A nanobody against cytochrome b562

The target was cytochrome b562 from Mergibacter septicus, with this sequence: MNLKHSAKILLACGLLSFSAFNPVMAASLDQEMYVMQTNVGGMLNATDASSFLKHLDAMKQAATVSLDLVPTSLLGKASDSAEIQDYKHGMQSFIDVLEQAETLAKNGDLEQAKAKAREVLSIRNEYHKKYR

The starting binder was a nanobody of 118 residues: QVQLVESGGGLVQAGGSLRLSCVVSGSVSSDNAMGWYRQAPGKQRELVAAIYFEDYTDYVDSVKGRFTISKDNAKKTVYLQMNSLKPEDTADYFCNLYGLFNPDLDVWGQGTQVTVSS

Predicted complex (target, then binder):
């Protein structure tokens, strides 16, 4: 049994705990937004399901990480506040749309998958303006 | 560096029309968004209309059917056509350039006043 694998998992968890100190957490959300920025065009303009799903997976992973992060405008709010819960609801809706699009693409329906995936743009725009 | 210059505001009677323009100087990516916001005296700034990506548009409910956002990429200009104006549309109108997924991009113009008299 390799102790290094367990230590790597703990270090990742520890880094997340350490990053909860002040502006590092806000910078982490920015990093996830940059991941989304570099993948959204590839997802929406994909010409085959493999490329679509690759970009979608990167988008979904970044959104999932973002569920546990706090936008700068909400720093200092309690984790159970209405504003934090609304932000998480918006991000969950974003993820849900990506999962629906993923299912469509896996079922061979790339054009419907792309049309569904485009709905994340309106969700993102609404929550970007609320919680910049 | 990017700058936004609004124009087209003024005084208009209720039921009238105005067209606001926002000219963008500098380099703009096609995946950026442009929006019109307004702020009435004593109120918070609110989104009026946004255009993003290729052709997605959003409107606040109170202006749907009356206002139309559009763009001219060749002129680097975003327009807000405001028809059937009401006194409650009186506000300072601001153009905003932002990135849906680009946290470093958030540029505002200086605003243009729209006054709708009854």
């Amino acid at each position: 049994m390799n102790l290094k694998h367990s230590a790597k998992i703990l270090l990742a968890c520890g880094l997340l705990s350490f990053s909860a100190f002040n502006p590092v957490m806000a910078a982490s959300l920015d990093q996830e937004m940059y991941v989304m920025q570099t993948n959204v065009g590839g997802m929406l303009n994909a010409t085959d399901a493999s490329s679509f799903l690759k970009h979608l997976d990167a988008m979904k992973q970044a959104a999932t990480v973002s569920l546990d992060l706090v936008p700068t405008s909400l720093l200092g709010k309690a984790s159970d506040s209405a504003e934090i819960q609304d932000y998480k609801h918006g991000m969950q809706s974003f993820i849900d749309v990506l999962e629906q699009a993923e299912t469509l693409a896996k079922n061979g329906d790339l054009e419907q998958a792309k049309a569904k995936a485009r709905e994340v743009l309106s969700i993102r725009n609404e929550y970007h303006k609320k919680y910049r | 560096q990017v700058q936004l210059v609004e124009s087209g505001g003024g005084l208009v009677q209720a039921g009238g029309s105005l067209r606001l323009s926002c000219v963008v100087s500098g380099s703009v990516s096609s995946d950026n968004a442009m929006g019109w916001y307004r702020q009435a005296p004593g109120k918070q700034r609110e989104l009026v209309a946004a255009i993003y990506f290729e052709d997605y548009t959003d409107y606040v409910d109170s202006v749907k059917g009356r206002f139309t956002i559009s763009k001219d990429n060749a002129k680097k200009t975003v327009y807000l056509q405001m028809n059937s104006l009401k006194p409650e549309d009186t506000a300072d109108y601001f153009c905003n350039l932002y990135g849906l997924f680009n946290p470093d991009l958030d540029v505002w113009g200086q605003g243009t006043q729209v006054t709708v008299s009854s």

The site was largely helical. The nanobody's CDR2 lay against target residues V40, L44, R118, L121, S122 and N125, while its CDR3 reached from target D30, Y34, M36 and Q37 across F94 to R124, H128 and the loop residue R132. Numbering is sequential along each chain and follows no antibody scheme. All structures and changes in binding came from a computational model's assessment of predicted interfaces, and none was measured. Each variant was built on the best design so far, the incumbent, and compared with it.

1. The first variant combined Y56M in CDR2 with L100H in CDR3. Y56 had rested on target R118 and L121, and L100 on target L121, R124 and N125, with a backbone hydrogen bond to R124. The predicted effect was strongly negative, and no reliable binding pose emerged. Losing an aromatic ring and a nonpolar branch probably weakened the packing around target L121, though the two mutations could not be judged separately.

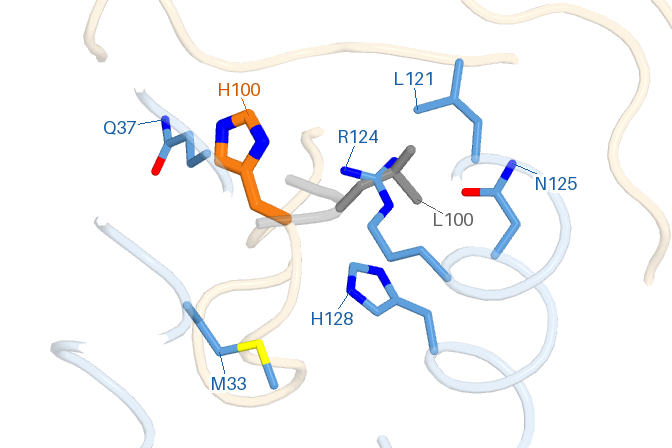
L100H is shown with target M33, Q37, L121, R124, N125 and H128, with the old side chain gray, the new one orange and target residues blue. Here and below, any dashes link polar atoms that lie close in one sampled model; a bond that most other predictions lack is treated as absent in the text.

2. N96F replaced a CDR3 residue that had made no steady contact with the target. This too had a large negative predicted effect, and the model could not place the binder with confidence. No lost contact explained it, but a bulky ring may have disturbed the base of the loop.

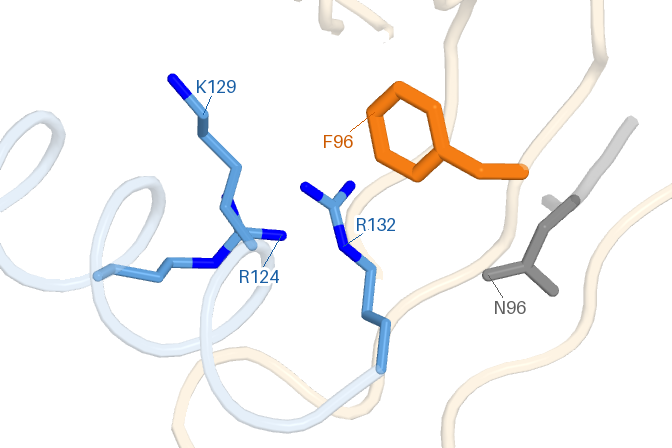
N96F is shown with target R124, K129 and R132.

3. Y56R changed only the tyrosine lying on target R118 and L121. The predicted effect was negative, with the pose left uncertain. Arginine would have brought a positive charge close to target R118, so repulsion was a plausible cause.

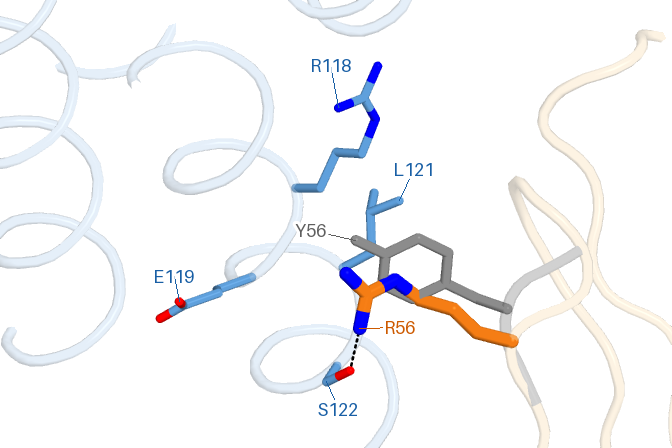
Y56R is shown with target R118, E119, L121 and S122.

4. P103F and D106W put two aromatic rings into CDR3. P103 had touched target D30 and Y34, and D106 had formed a salt bridge with target R132. Together they had a negative predicted effect and gave no dependable pose. Tryptophan could not keep the salt bridge, and removing proline may also have loosened the loop.

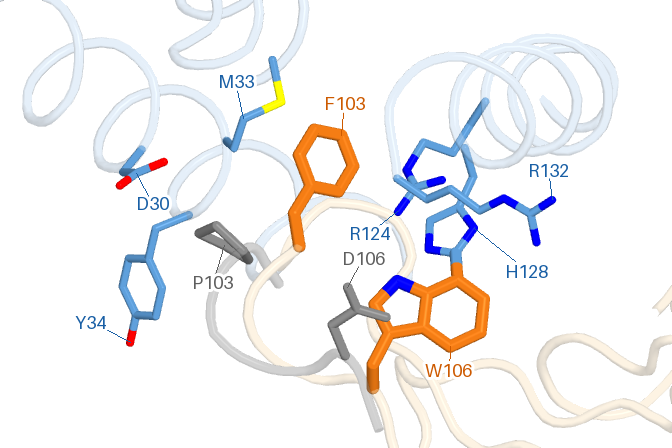
P103F and D106W are shown with target D30, M33, Y34, R124, H128 and R132.

5. Y52I in CDR2 was paired with N96D in CDR3. Y52 had packed against target L121 and N125 and hydrogen-bonded to S122, while N96 had no lasting contact. The predicted effect was positive, and this variant became the incumbent. I52 kept the packing without the hydrogen bond, and D96 just reached target R132. A compact nonpolar group may have suited target L121, and an acid the basic end of the site, but neither mutation was tested alone.

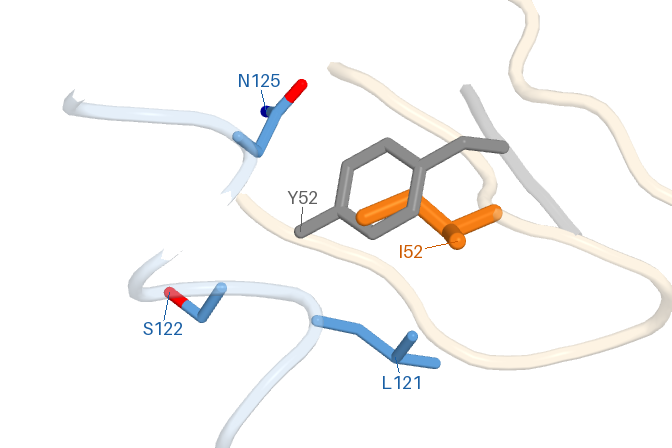
Y52I is shown with target L121, S122 and N125.

6. D58N and D106F each replaced an aspartate. In the incumbent, D58 of CDR2 hydrogen-bonded to target S122, and D106 paired with target R132. The predicted effect was sharply negative, and no convincing pose was found. Removing two negative charges probably cost attraction to a surface rich in arginine and lysine.

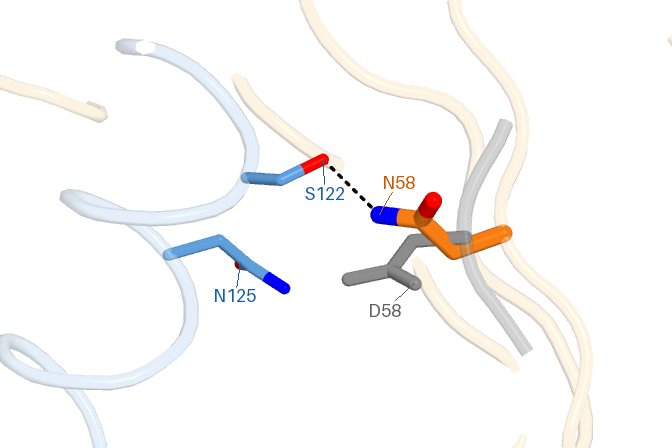
D58N is shown with target S122 and N125.

7. Y56H put a smaller ring where tyrosine had covered target R118, L121 and S122. With a positive predicted effect, the mutation was carried forward. H56 still packed against target L121 and now hydrogen-bonded to S122, which binder D58 also leaned on. Histidine seemed to fit this partly polar spot by offering both a flat face and a well-placed nitrogen, with little of arginine's charge.

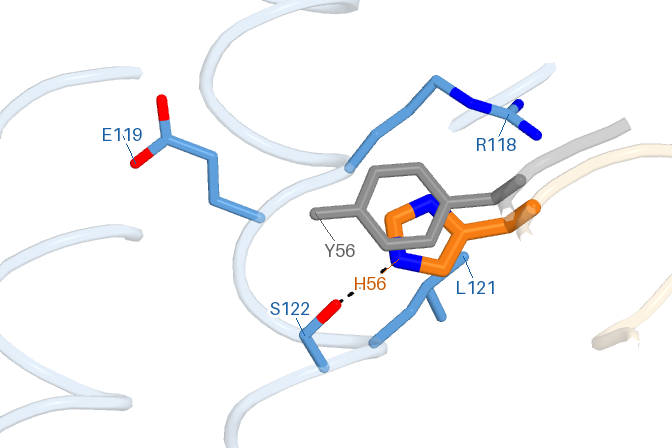
Y56H is shown with target R118, E119, L121 and S122.

8. I52R exchanged the isoleucine against target L121 and N125 for a long, charged side chain. A strongly negative predicted effect followed, and the pose became unreliable. Tyrosine and isoleucine had both supplied nonpolar surface here, whereas arginine probably forced a charge against the target's leucine.

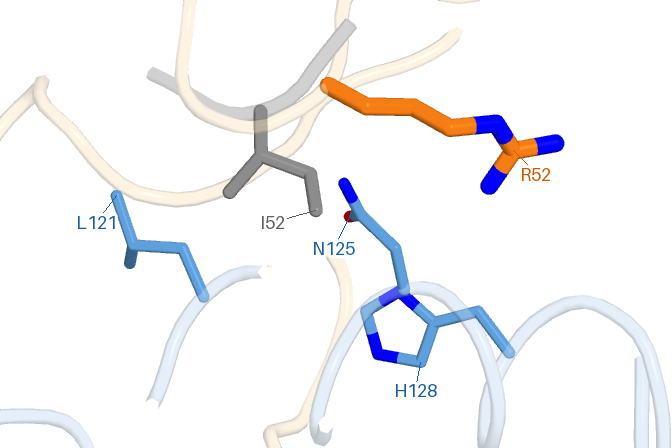
I52R is shown with target L121, N125 and H128.

9. D96E and L100M were conservative mutations in CDR3. By now D96 formed a salt bridge with target R132, and L100 retained its original contacts with target L121, R124 and N125. For the pair, the predicted effect was negative. E96 lost the bridge and only grazed target H128, while M100 kept all of leucine's contacts. Either the lost bridge or a looser fit by flexible methionine could have been responsible.

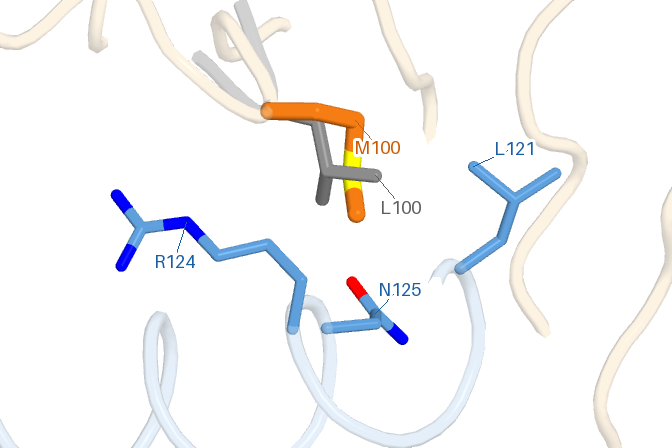
L100M is shown with target L121, R124 and N125.

10. D31Y altered a CDR1 residue whose backbone had hydrogen-bonded to target Q37. The predicted effect was neutral, so the incumbent stayed. Y31 made no steady contact, which suggested that this hydrogen bond contributed little.

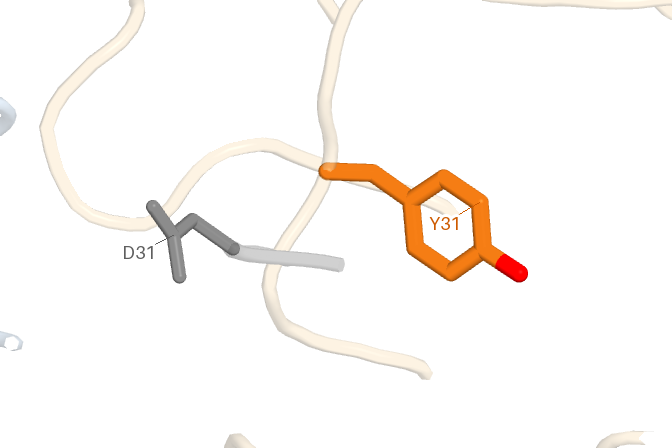
D31Y is shown with the old binder laid onto the new pose, and no target residue is close enough to be drawn.

11. D96E was next made alone, lengthening the acid that paired with target R132. The model predicted essentially no effect, and the mutation was not kept. E96 bridged both K129 and R132 of the target, and binder H56 gained contact with target R118. Either acid apparently served, which pointed to L100M, alone or in combination, as the cause of the loss in variant 9.

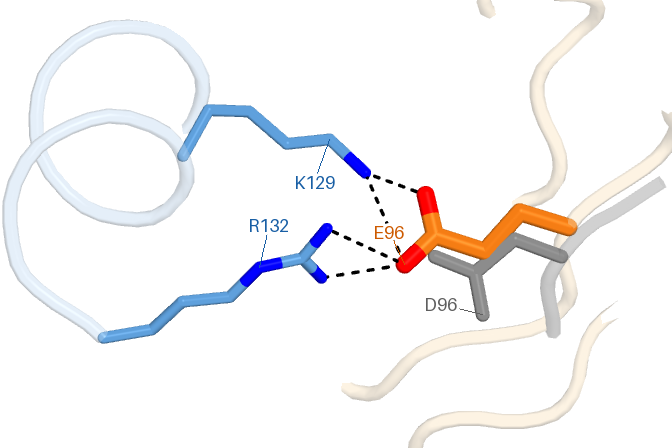
D96E is shown with target K129 and R132.

12. D31N in CDR1 came with G99N in CDR3. D31 had its backbone bond to target Q37, and G99 had only brushed target H128. The predicted effect was positive, making this the new incumbent. N31 had no steady contact, but the backbones of N99 and L100 both hydrogen-bonded to target H128. Binder D58 gained a hydrogen bond to target N125 and D106 a salt bridge to target K129, while D96 lost its bridge to target R132. Asparagine may have settled CDR3 into a better shape than flexible glycine allowed, although D31N could have contributed.

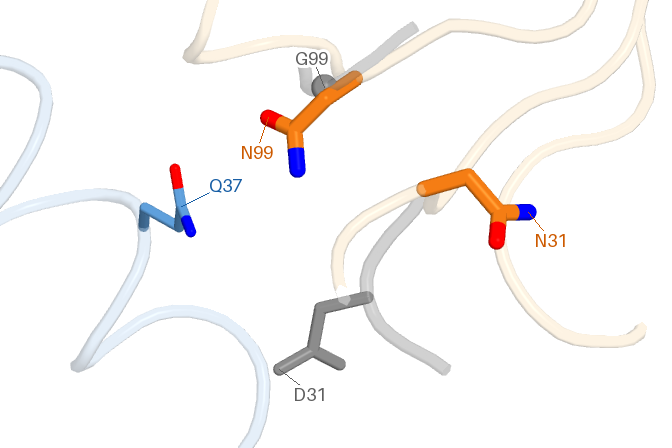
G99N and D31N are shown with target Q37.

13. N32D in CDR1 was combined with P103Q in CDR3. N32 had no steady contact, and the backbone of P103 now hydrogen-bonded to target R132. Here the predicted effect was negative. D32 also stayed off the target, and Q103 lay against target R132 without the hydrogen bond. Proline may have been holding the backbone in position, but an indirect effect of N32D could not be excluded.

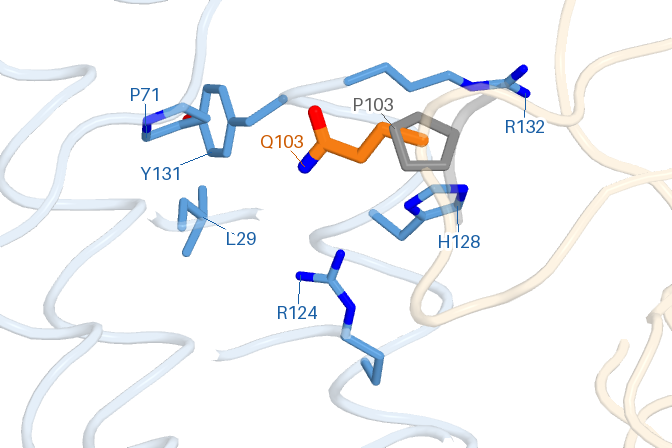
P103Q is shown with target L29, P71, R124, H128, Y131 and R132.

14. H56Y restored the original tyrosine, alongside N102T in CDR3. H56 had packed against target R118 and L121 and bonded to S122, while N102 had lightly touched target Q37 and H128. The combination had a negative predicted effect. Y56 kept the packing but lost the hydrogen bond, and T102 lay against target M33, Y34 and Q37. Binder D96 switched from target K129 to R132 and F101 gained a backbone bond to target R124, but Y98 lost contact with target K129 and L100 lost its bond to target H128. The added contacts apparently did not offset those given up.

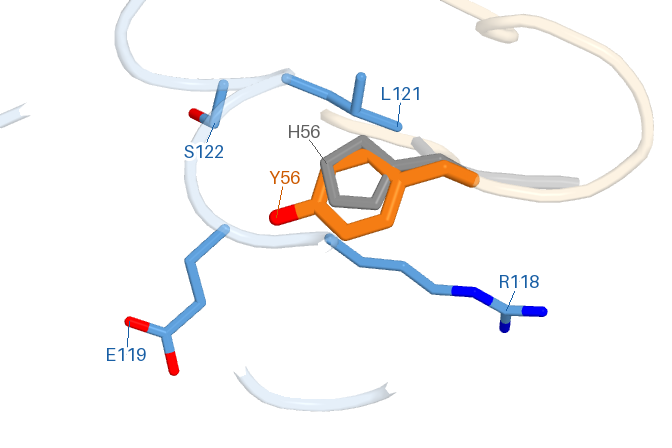
H56Y is shown with target R118, E119, L121 and S122.

15. H56Y was also tried with D106E. H56 had the same contacts as before, and D106 had bridged target K129 and R132. The predicted effect was again negative. Y56 lacked the bond to target S122, and E106 kept the bridge to target R132 but traded K129 for a hydrogen bond to H128. The result agreed with the preference for histidine in variant 7, though the longer acid may have added to the loss.

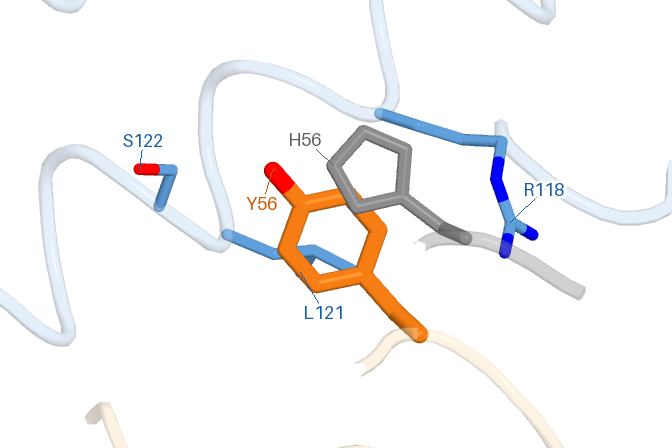
H56Y is shown with target R118, L121 and S122.

The best design was variant 12, which carried D31N, Y52I, Y56H, N96D and G99N. Their combined predicted effect relative to the start was strongly positive, and confidence in the modelled interface was moderate. Its sequence was: QVQLVESGGGLVQAGGSLRLSCVVSGSVSSNNAMGWYRQAPGKQRELVAAIIFEDHTDYVDSVKGRFTISKDNAKKTVYLQMNSLKPEDTADYFCDLYNLFNPDLDVWGQGTQVTVSS

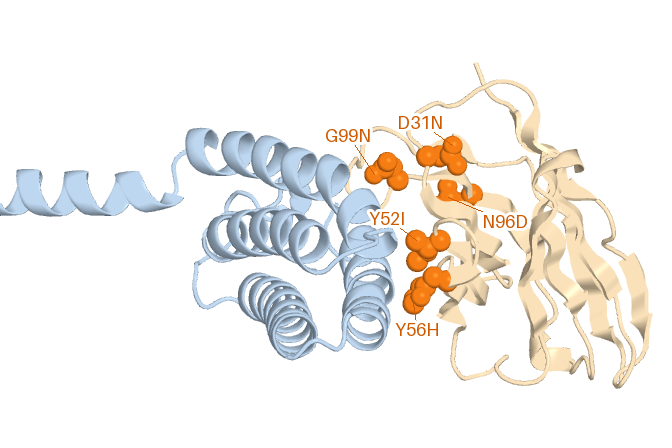
The final complex is shown with the target pale blue, the binder pale orange and the side chains that differ from the start as orange spheres.

The predictions favored nonpolar packing around target L121, supplied by binder I52, F53 and L100. Binder F53 also covered target V40 and L44, and F101 lay against target M33, M36, Q37, V40, F94 and R124, although neither phenylalanine was varied. Beside this core, the preferred design placed polar groups: binder H56 and D58 bonded to target S122, D58 and Y98 to target N125, and the backbone at positions 99 and 100 to target H128. Acids at binder positions 96 and 106 met the basic patch of target K129 and R132, with P103 bonding to R132 through its backbone.

The clearest things to avoid, by prediction, were arginine at binder positions 52 and 56 and phenylalanine at 96. Replacing binder L100, P103, D58 or D106 also looked unfavorable, though that evidence came only from paired mutations.